User: A tryptophan lies amid the strands of my target, the bacterial small ribosomal subunit protein bS6. I want to understand how a nanobody fits that surface.

The target is: MKKYELMVIYEPALKEEGVKKEISLLKEKISSLKASIVKEDYWGIKDLAYEMEKNTSGYYNLLHVELNPDQINEITLFLRRHKSGVLRFLLTEI

The starting nanobody is: DVQLQASGGGSVQAGGSLRLSCVASQNVSNFLLVGWYRQVPGSQRERVALIFGRVIRYAGSVEGRFTISRDNAKNSIYLQMNNLKPEDSAVYYCRAYLRDNYWGQGTQVTVSS

In silico complex, binder last:
């Protein structure tokens, strides 16, 4: 198990309710892999560093997670799934 | 290849202040994300402060006491730490991200009661 910071930026069209649903789905996916969520830091809607898919803002959420490196691909595939509303994510080993 | 040099740590009494510096080998305005993290032995590295584009975010435990900034002219990232507490004692690491993550080597902060 290694420790990671996962920053996820969701498109504003999801609105807050839709974003919180997607966050819950991500948390359920992480738990189903026998990974653990250590901490969550929800930022809400903020400006983007640059335009992404014609959006200038997005919803930010940061998770501290403990997971096996071989689980990264499955989490990445989940975040890239159709209609997830994810504009970008950054996974950083901490 | 990017190098980050962290400095400014030291020993202070509770209530004191320190300013951490992190000098980059290239212009800090080029980085999409810069930040400060800290680590106590036996624990995981935790985020203290982050700048992503124009967004600045602090850990709840330091909000109102710490200020992150960057100075493009000096290629530097700063962490001004005021009203320091013993629980702020840690090794502080600066971080910069463009396409890859870069970490400073750390600077020790020790706050005595």
């Amino acid at each position: 198990m290694k420790k990671y910071e996962l920053m996820v930026i969701y498109e504003p069209a999801l609105k807050e309710e839709g974003v919180k649903k997607e966050i819950s789905l991500l948390k359920e996916k992480i738990s189903s892999l026998k990974a653990s969520i250590v901490k969550e830091d929800y930022w809400g809607i903020k400006d983007l560093a640059y335009e992404m898919e014609k959006n200038t803002s997005g919803y930010y959420n940061l998770l501290h997670v403990e997971l096996n490196p071989d689980q990264i691909n499955e989490i990445t595939l989940f975040l890239r799934r159709h209609k997830s509303g994810v504009l970008r994510f950054l996974l950083t080993e901490i | 290849d990017v190098q980050l040099q962290a400095s400014g740590g030291g020993s202070v009494q509770a209530g004191g202040s320190l300013r951490l510096s992190c000098v980059a080998s290239q212009n800090v305005s080029n980085f999409l994300l810069v930040g400060w993290y800290r680590q106590v032995p036996g624990s995981q590295r935790e985020r203290v402060a982050l700048i992503f584009g124009r967004v600045i975010r602090y850990a709840g435990s330091v909000e109102g006491r710490f200020t992150i900034s960057r100075d493009n002219a000096k290629n530097s990232i700063y962490l001004q730490m005021n009203n320091l507490k013993p629980e702020d004692s840690a090794v502080y690491y600066c971080r910069a991200y463009l396409r890859d993550n870069y970490w400073g080597q750390g600077t020790q902060v020790t706050v005595s009661s």

Expert: All structures and outcomes here are model predictions, untested by experiment. Numbering runs sequentially along each chain, without an antibody scheme. Every swap is in the nanobody, and each candidate is compared with the running best.

User: What does Arg57Tyr do in CDR2?

Expert: Arg57 forms a salt bridge with the target's Asp41 and rests on Trp43, near the like-charged Lys46. Predicted affinity decreases. No reliable pose emerges, plausibly because tyrosine cannot replace the charge pairing.

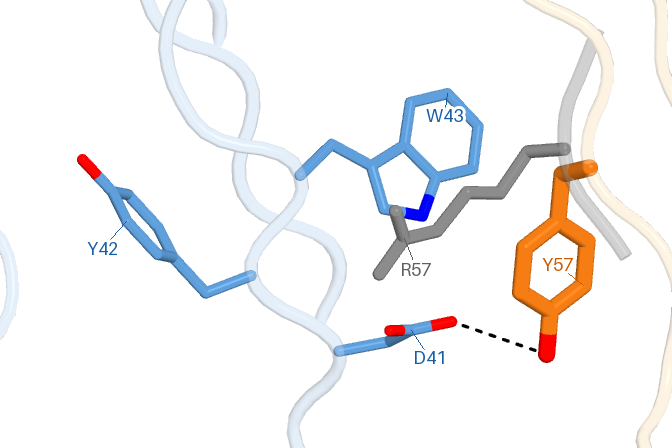
Arg57Tyr beside Asp41, Tyr42 and Trp43, with the old side chain gray, the new orange and target residues blue. Here and below, any dashes link polar atoms that lie close in one sampled model; the text goes by what most predictions agree on, which may be fewer bonds.

User: And Val34Met + Ile56Thr?

Expert: Neither original residue, in CDR1 and CDR2 respectively, touches the target consistently. Computed binding goes down. The pose is uncertain, and the contacts offer no explanation.

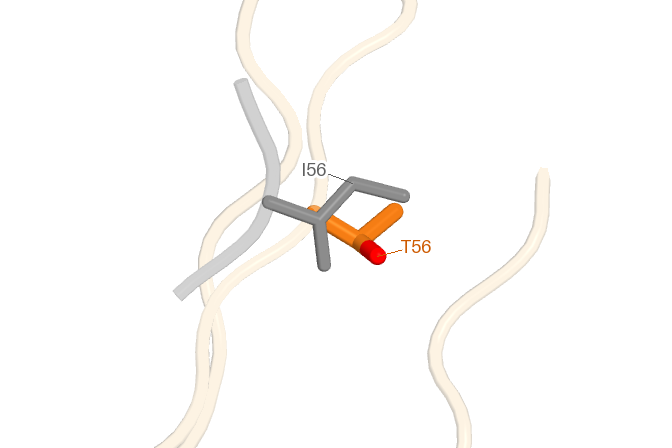
Ile56Thr overlaid on the earlier pose, with no target residue close enough to draw.

User: What about Leu50Ile + Phe52Tyr, both in CDR2?

Expert: Leu50 leans on the target's Trp43, and Phe52 on Met7, Ile9, Ala49 and Tyr60. This candidate comes out behind in the prediction, with no dependable pose. Either altered branching or an added hydroxyl might disturb this largely hydrophobic patch.

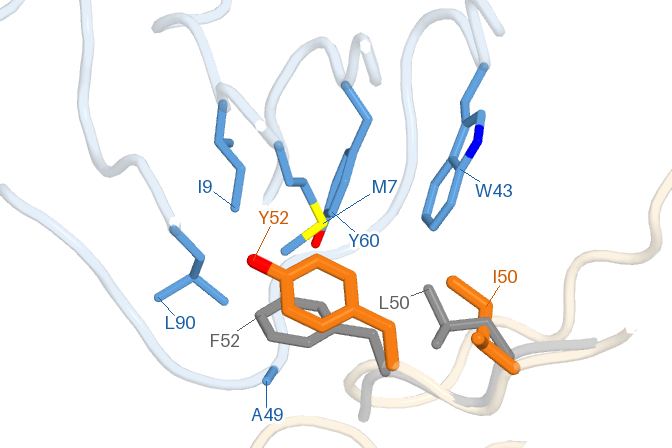
Leu50Ile + Phe52Tyr overlaid on the earlier pose, near Met7, Ile9, Trp43 and Tyr60.

User: And Phe52Tyr + Tyr97Asn?

Expert: Phe52 covers that same patch, while Tyr97 in CDR3 lies against the target's Leu90. Predicted affinity is lower, and the placement is unclear. Asparagine may be too small and polar to cover Leu90, though either swap could be responsible.

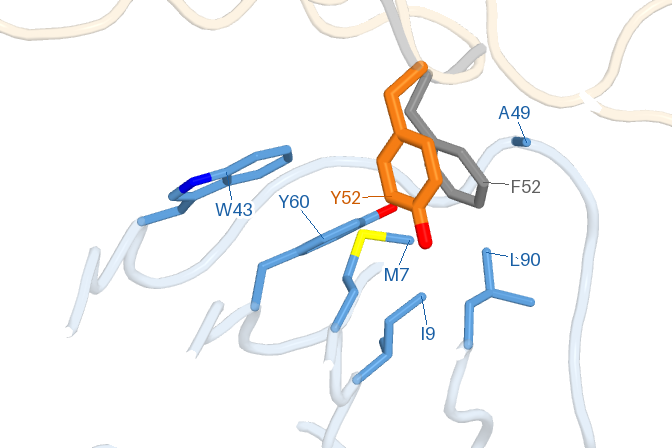
Phe52Tyr overlaid on the earlier pose, near Met7, Ile9, Tyr60 and Leu90.

User: How does Ile56Thr + Leu98Arg fare?

Expert: Neither Ile56 nor CDR3's Leu98 has a lasting target contact. Predicted affinity increases, making this the running best. The new residues also stay clear of the target, so any effect seems indirect. In the framework, Gln44 gains a hydrogen bond to the target's His64, and Trp103 replaces Arg45 against the target's Ile94.

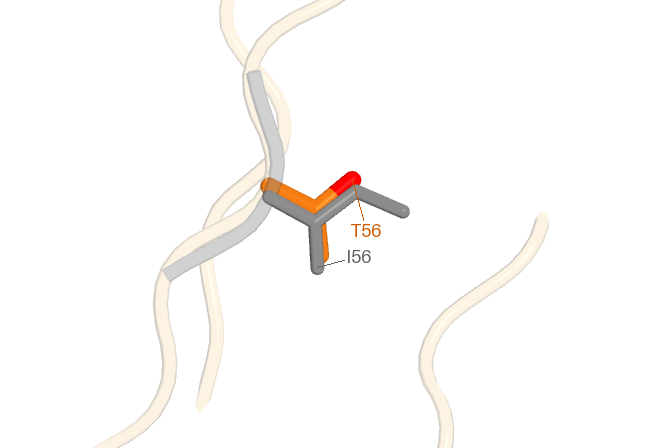
Ile56Thr, with no target residue near enough to show.

User: What happens with Leu32Glu in CDR1?

Expert: Leu32 rests against the target's Tyr50. Computed binding goes up sharply, and the swap is kept. Glu32 forms a salt bridge with the target's Arg88, and that charge match probably explains the gain. Smaller contacts rearrange too, with the nanobody's Arg54 settling against the target's Ala49.

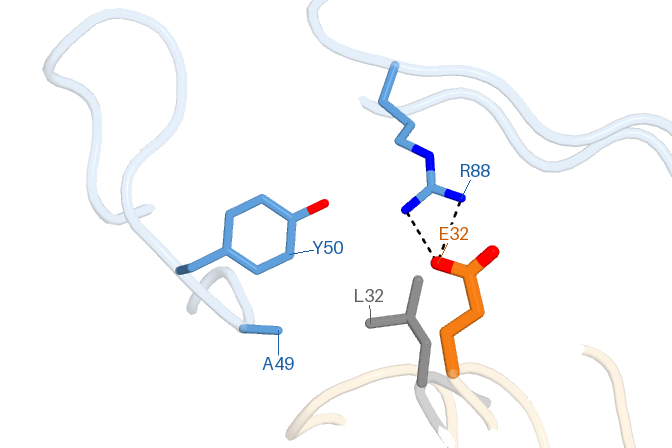
Leu32Glu with Ala49, Tyr50 and Arg88.

User: And Arg54Lys + Arg57Leu in CDR2?

Expert: Arg54 touches the target's Ala49 and hydrogen-bonds to its backbone. Arg57 pairs with Asp41, bonds to Tyr42's backbone and lies on Trp43. Predicted affinity is much lower. Lys54 only grazes Ala49, and Leu57 retains just Trp43. Losing the arginines' polar contacts likely matters, as does perhaps the withdrawal of Leu50 and Val55 from the target's tryptophan.

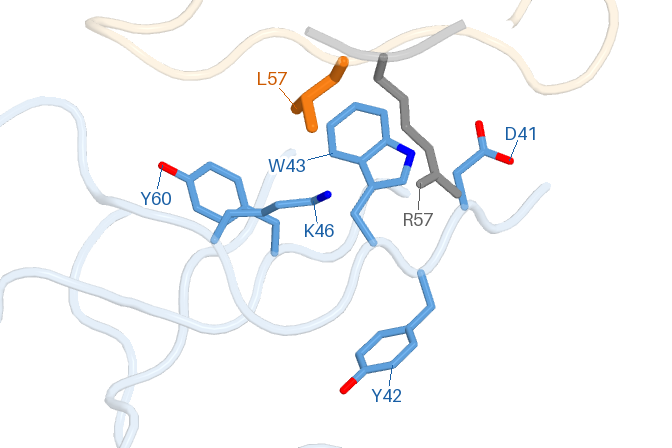
Arg57Leu with Asp41, Tyr42, Trp43 and Lys46.

User: What of Phe52Val + Tyr97Leu?

Expert: Phe52 now contacts the target's Met7, Tyr60 and Leu90, and Tyr97 covers Leu90 and Thr92. The pair comes out far behind in the prediction, without a trustworthy pose. Smaller aliphatic side chains may leave gaps where the rings lie.

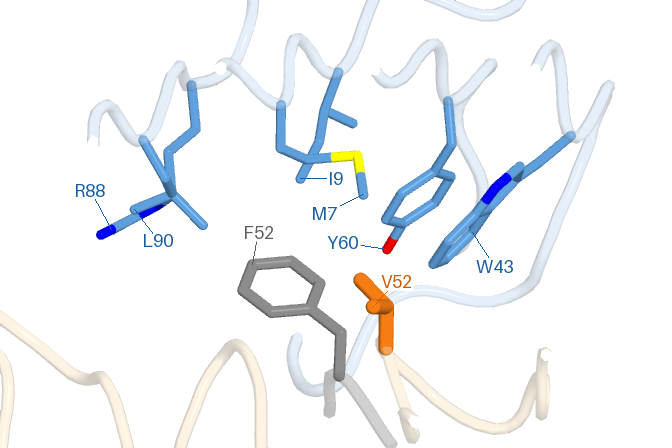
Phe52Val near Met7, Ile9, Tyr60 and Leu90.

User: And Asn101Asp in CDR3?

Expert: Asn101 hydrogen-bonds to the backbone of the target's Glu93. Computed binding goes down steeply, and no clear pose remains. Aspartate lacks the amide's hydrogen-bond donor and brings negative charge near a glutamate, either of which could hurt.

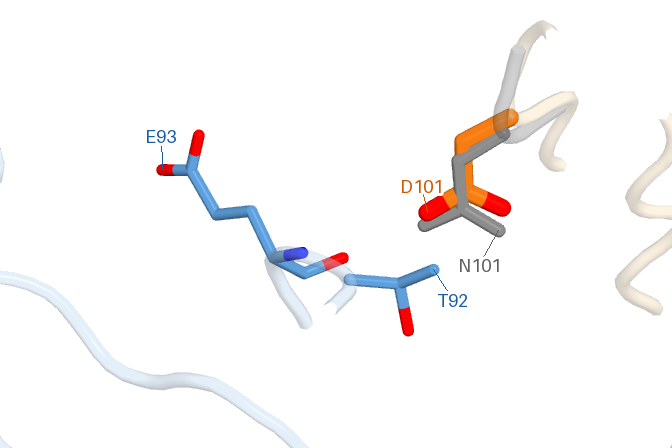
Asn101Asp overlaid on the earlier pose, beside Thr92 and Glu93.

User: How about Ser29Glu + Val55Ala?

Expert: Ser29 in CDR1 has no regular partner, while Val55 in CDR2 touches the target's Trp43, Lys46 and Tyr60. Predicted affinity is higher, so both swaps carry forward. Glu29 finds no steady partner, and Ala55 keeps valine's contacts. The nanobody's Arg57 now lies against Asp41 and no longer crowds Lys46. That may ease repulsion, but neither swap can be credited alone.

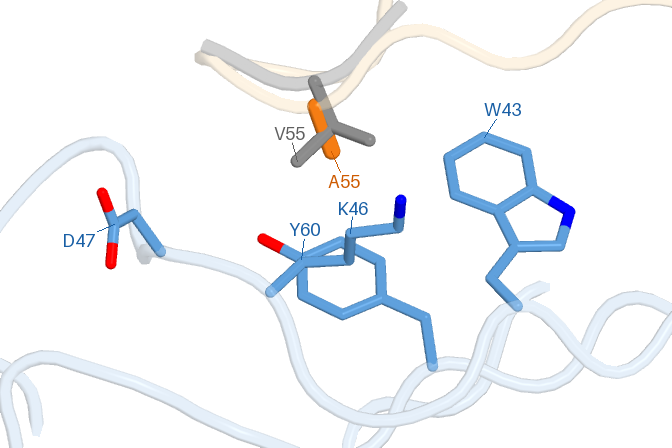
Val55Ala with Trp43, Lys46, Asp47 and Tyr60.

User: What does Phe52Thr + Arg95Tyr do?

Expert: Phe52 here sits on the target's Met7, Ile9, Trp43 and Leu90. Arg95 in CDR3 forms a salt bridge with Glu5 and a hydrogen bond with Thr92. Predicted affinity decreases greatly. The pose shifts: Thr52 touches Trp43 and bonds to Tyr60, while Tyr95 holds only Thr92. The lost hydrophobic cover and charge pairing are both plausible causes.

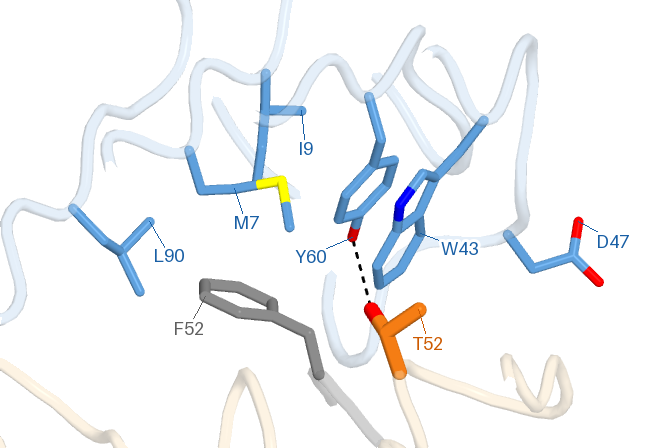
Phe52Thr near Met7, Ile9, Trp43 and Tyr60.

User: And Leu50Ile + Asn101Ala?

Expert: Leu50 touches the target's Trp43, and Asn101 bonds to Glu93's backbone. In the prediction, this candidate comes out far behind. Ile50 still reaches Trp43, but Ala101 loses contact. Together with the aspartate result, that suggests the amide matters.

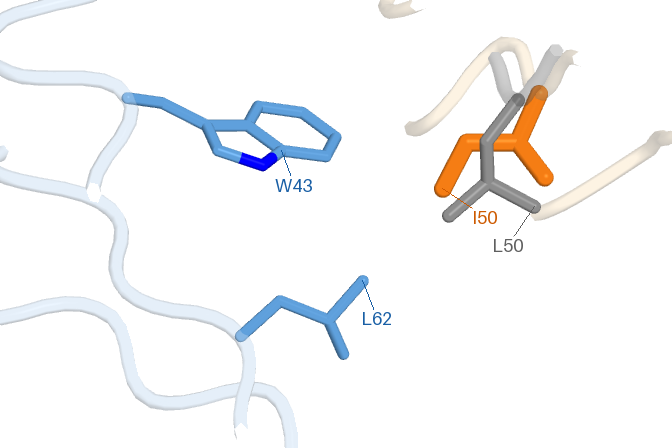
Leu50Ile with Trp43 and Leu62.

User: What about Phe52Gln + Arg54Tyr?

Expert: Phe52 occupies the target's hydrophobic patch, and Arg54 rests on Ala49. Computed binding goes down a long way, leaving the pose unresolved. Polar glutamine probably suits the patch poorly, although Tyr54 may contribute.

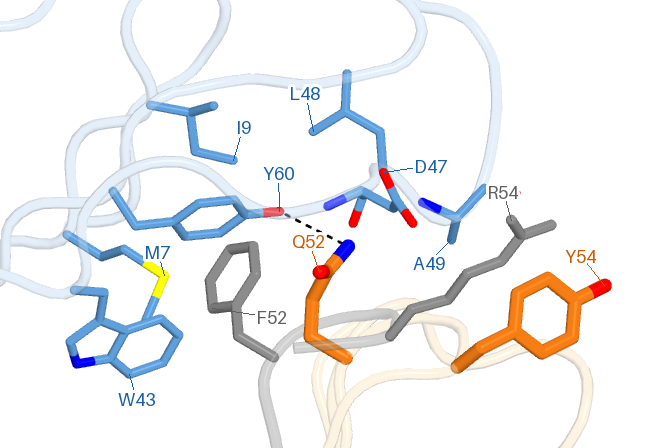
Phe52Gln + Arg54Tyr near Met7, Ile9, Trp43 and Ala49.

User: And Arg95Ser + Tyr97Ile?

Expert: Arg95 engages the target's Glu5 and Thr92, while Tyr97 spans Leu90 and Thr92. Predicted affinity is far lower, with no convincing pose. Serine cannot form the salt bridge and isoleucine lacks the broad ring, so CDR3 may lose its footing.

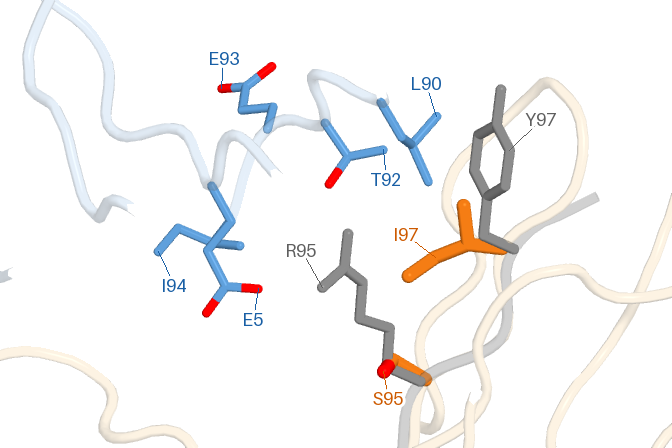
Arg95Ser + Tyr97Ile overlaid on the earlier pose, near Glu5, Leu90 and Thr92.

User: How does Leu33Lys + Phe52Tyr fare?

Expert: Leu33 in CDR1 just brushes the target's Leu90, which Phe52 contacts along with Met7, Ile9 and Trp43. Predicted affinity decreases. Yet Lys33 gains a salt bridge to Glu5 and a hydrogen bond to Thr92, and Tyr52 keeps the ring's partners while adding Tyr60. These contacts do not explain the loss, though burying polar groups might carry a cost.

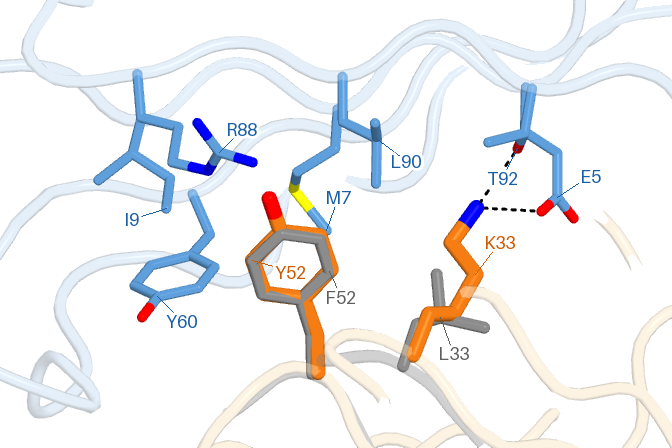
Leu33Lys + Phe52Tyr near Glu5, Met7, Tyr60, Leu90 and Thr92.

User: And Phe52Arg + Tyr97Val?

Expert: Phe52 lies on the hydrophobic patch, and Tyr97 on the target's Leu90 and Thr92. Computed binding goes down heavily. The nanobody shifts, with Arg52 touching Trp43 and Tyr60 and bonding to Asp47's backbone. Val97 retains only Leu90, and Glu32 loses its bridge to the target's Arg88. Removing both rings likely unseats the interface.

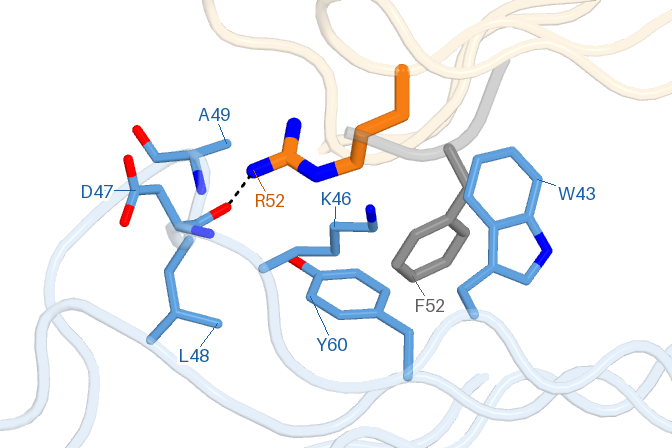
Phe52Arg near Trp43, Asp47 and Tyr60, with the old binder overlaid on the new pose.

User: Which design is best overall?

Expert: The one carrying Ser29Glu + Leu32Glu + Val55Ala + Ile56Thr + Leu98Arg. Its predicted affinity is much higher than the start's, and its interface is modelled confidently.

Its sequence is: DVQLQASGGGSVQAGGSLRLSCVASQNVENFELVGWYRQVPGSQRERVALIFGRATRYAGSVEGRFTISRDNAKNSIYLQMNNLKPEDSAVYYCRAYRRDNYWGQGTQVTVSS

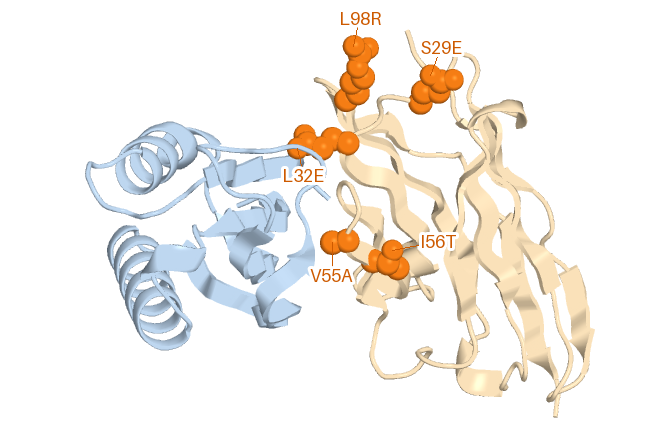
The final complex, with the target pale blue, the nanobody pale orange and changed side chains as orange spheres.

User: What does this target want from a binder?

Expert: The predictions favor a hydrophobic center ringed by matched charges. The nanobody's Phe52 covers the target's Met7, Ile9, Trp43 and Leu90. Leu50 and a small residue at 55 also meet Trp43, while Tyr97 covers Leu90 and Thr92. Every candidate replacing Phe52 or Tyr97 falls behind, though always with another swap present.

Around that center, the target's Arg88 favors glutamate at nanobody position 32, the clearest single gain. Its Asp41 and Glu5 favor arginines at 57 and 95, supported by framework Arg47 and Tyr37, which go untested. Its Glu93 backbone favors asparagine's neutral amide at 101.

The predictions argue against shrinking the aromatic rings, putting polar groups into the hydrophobic patch, removing those arginines' charges or placing an acid at 101.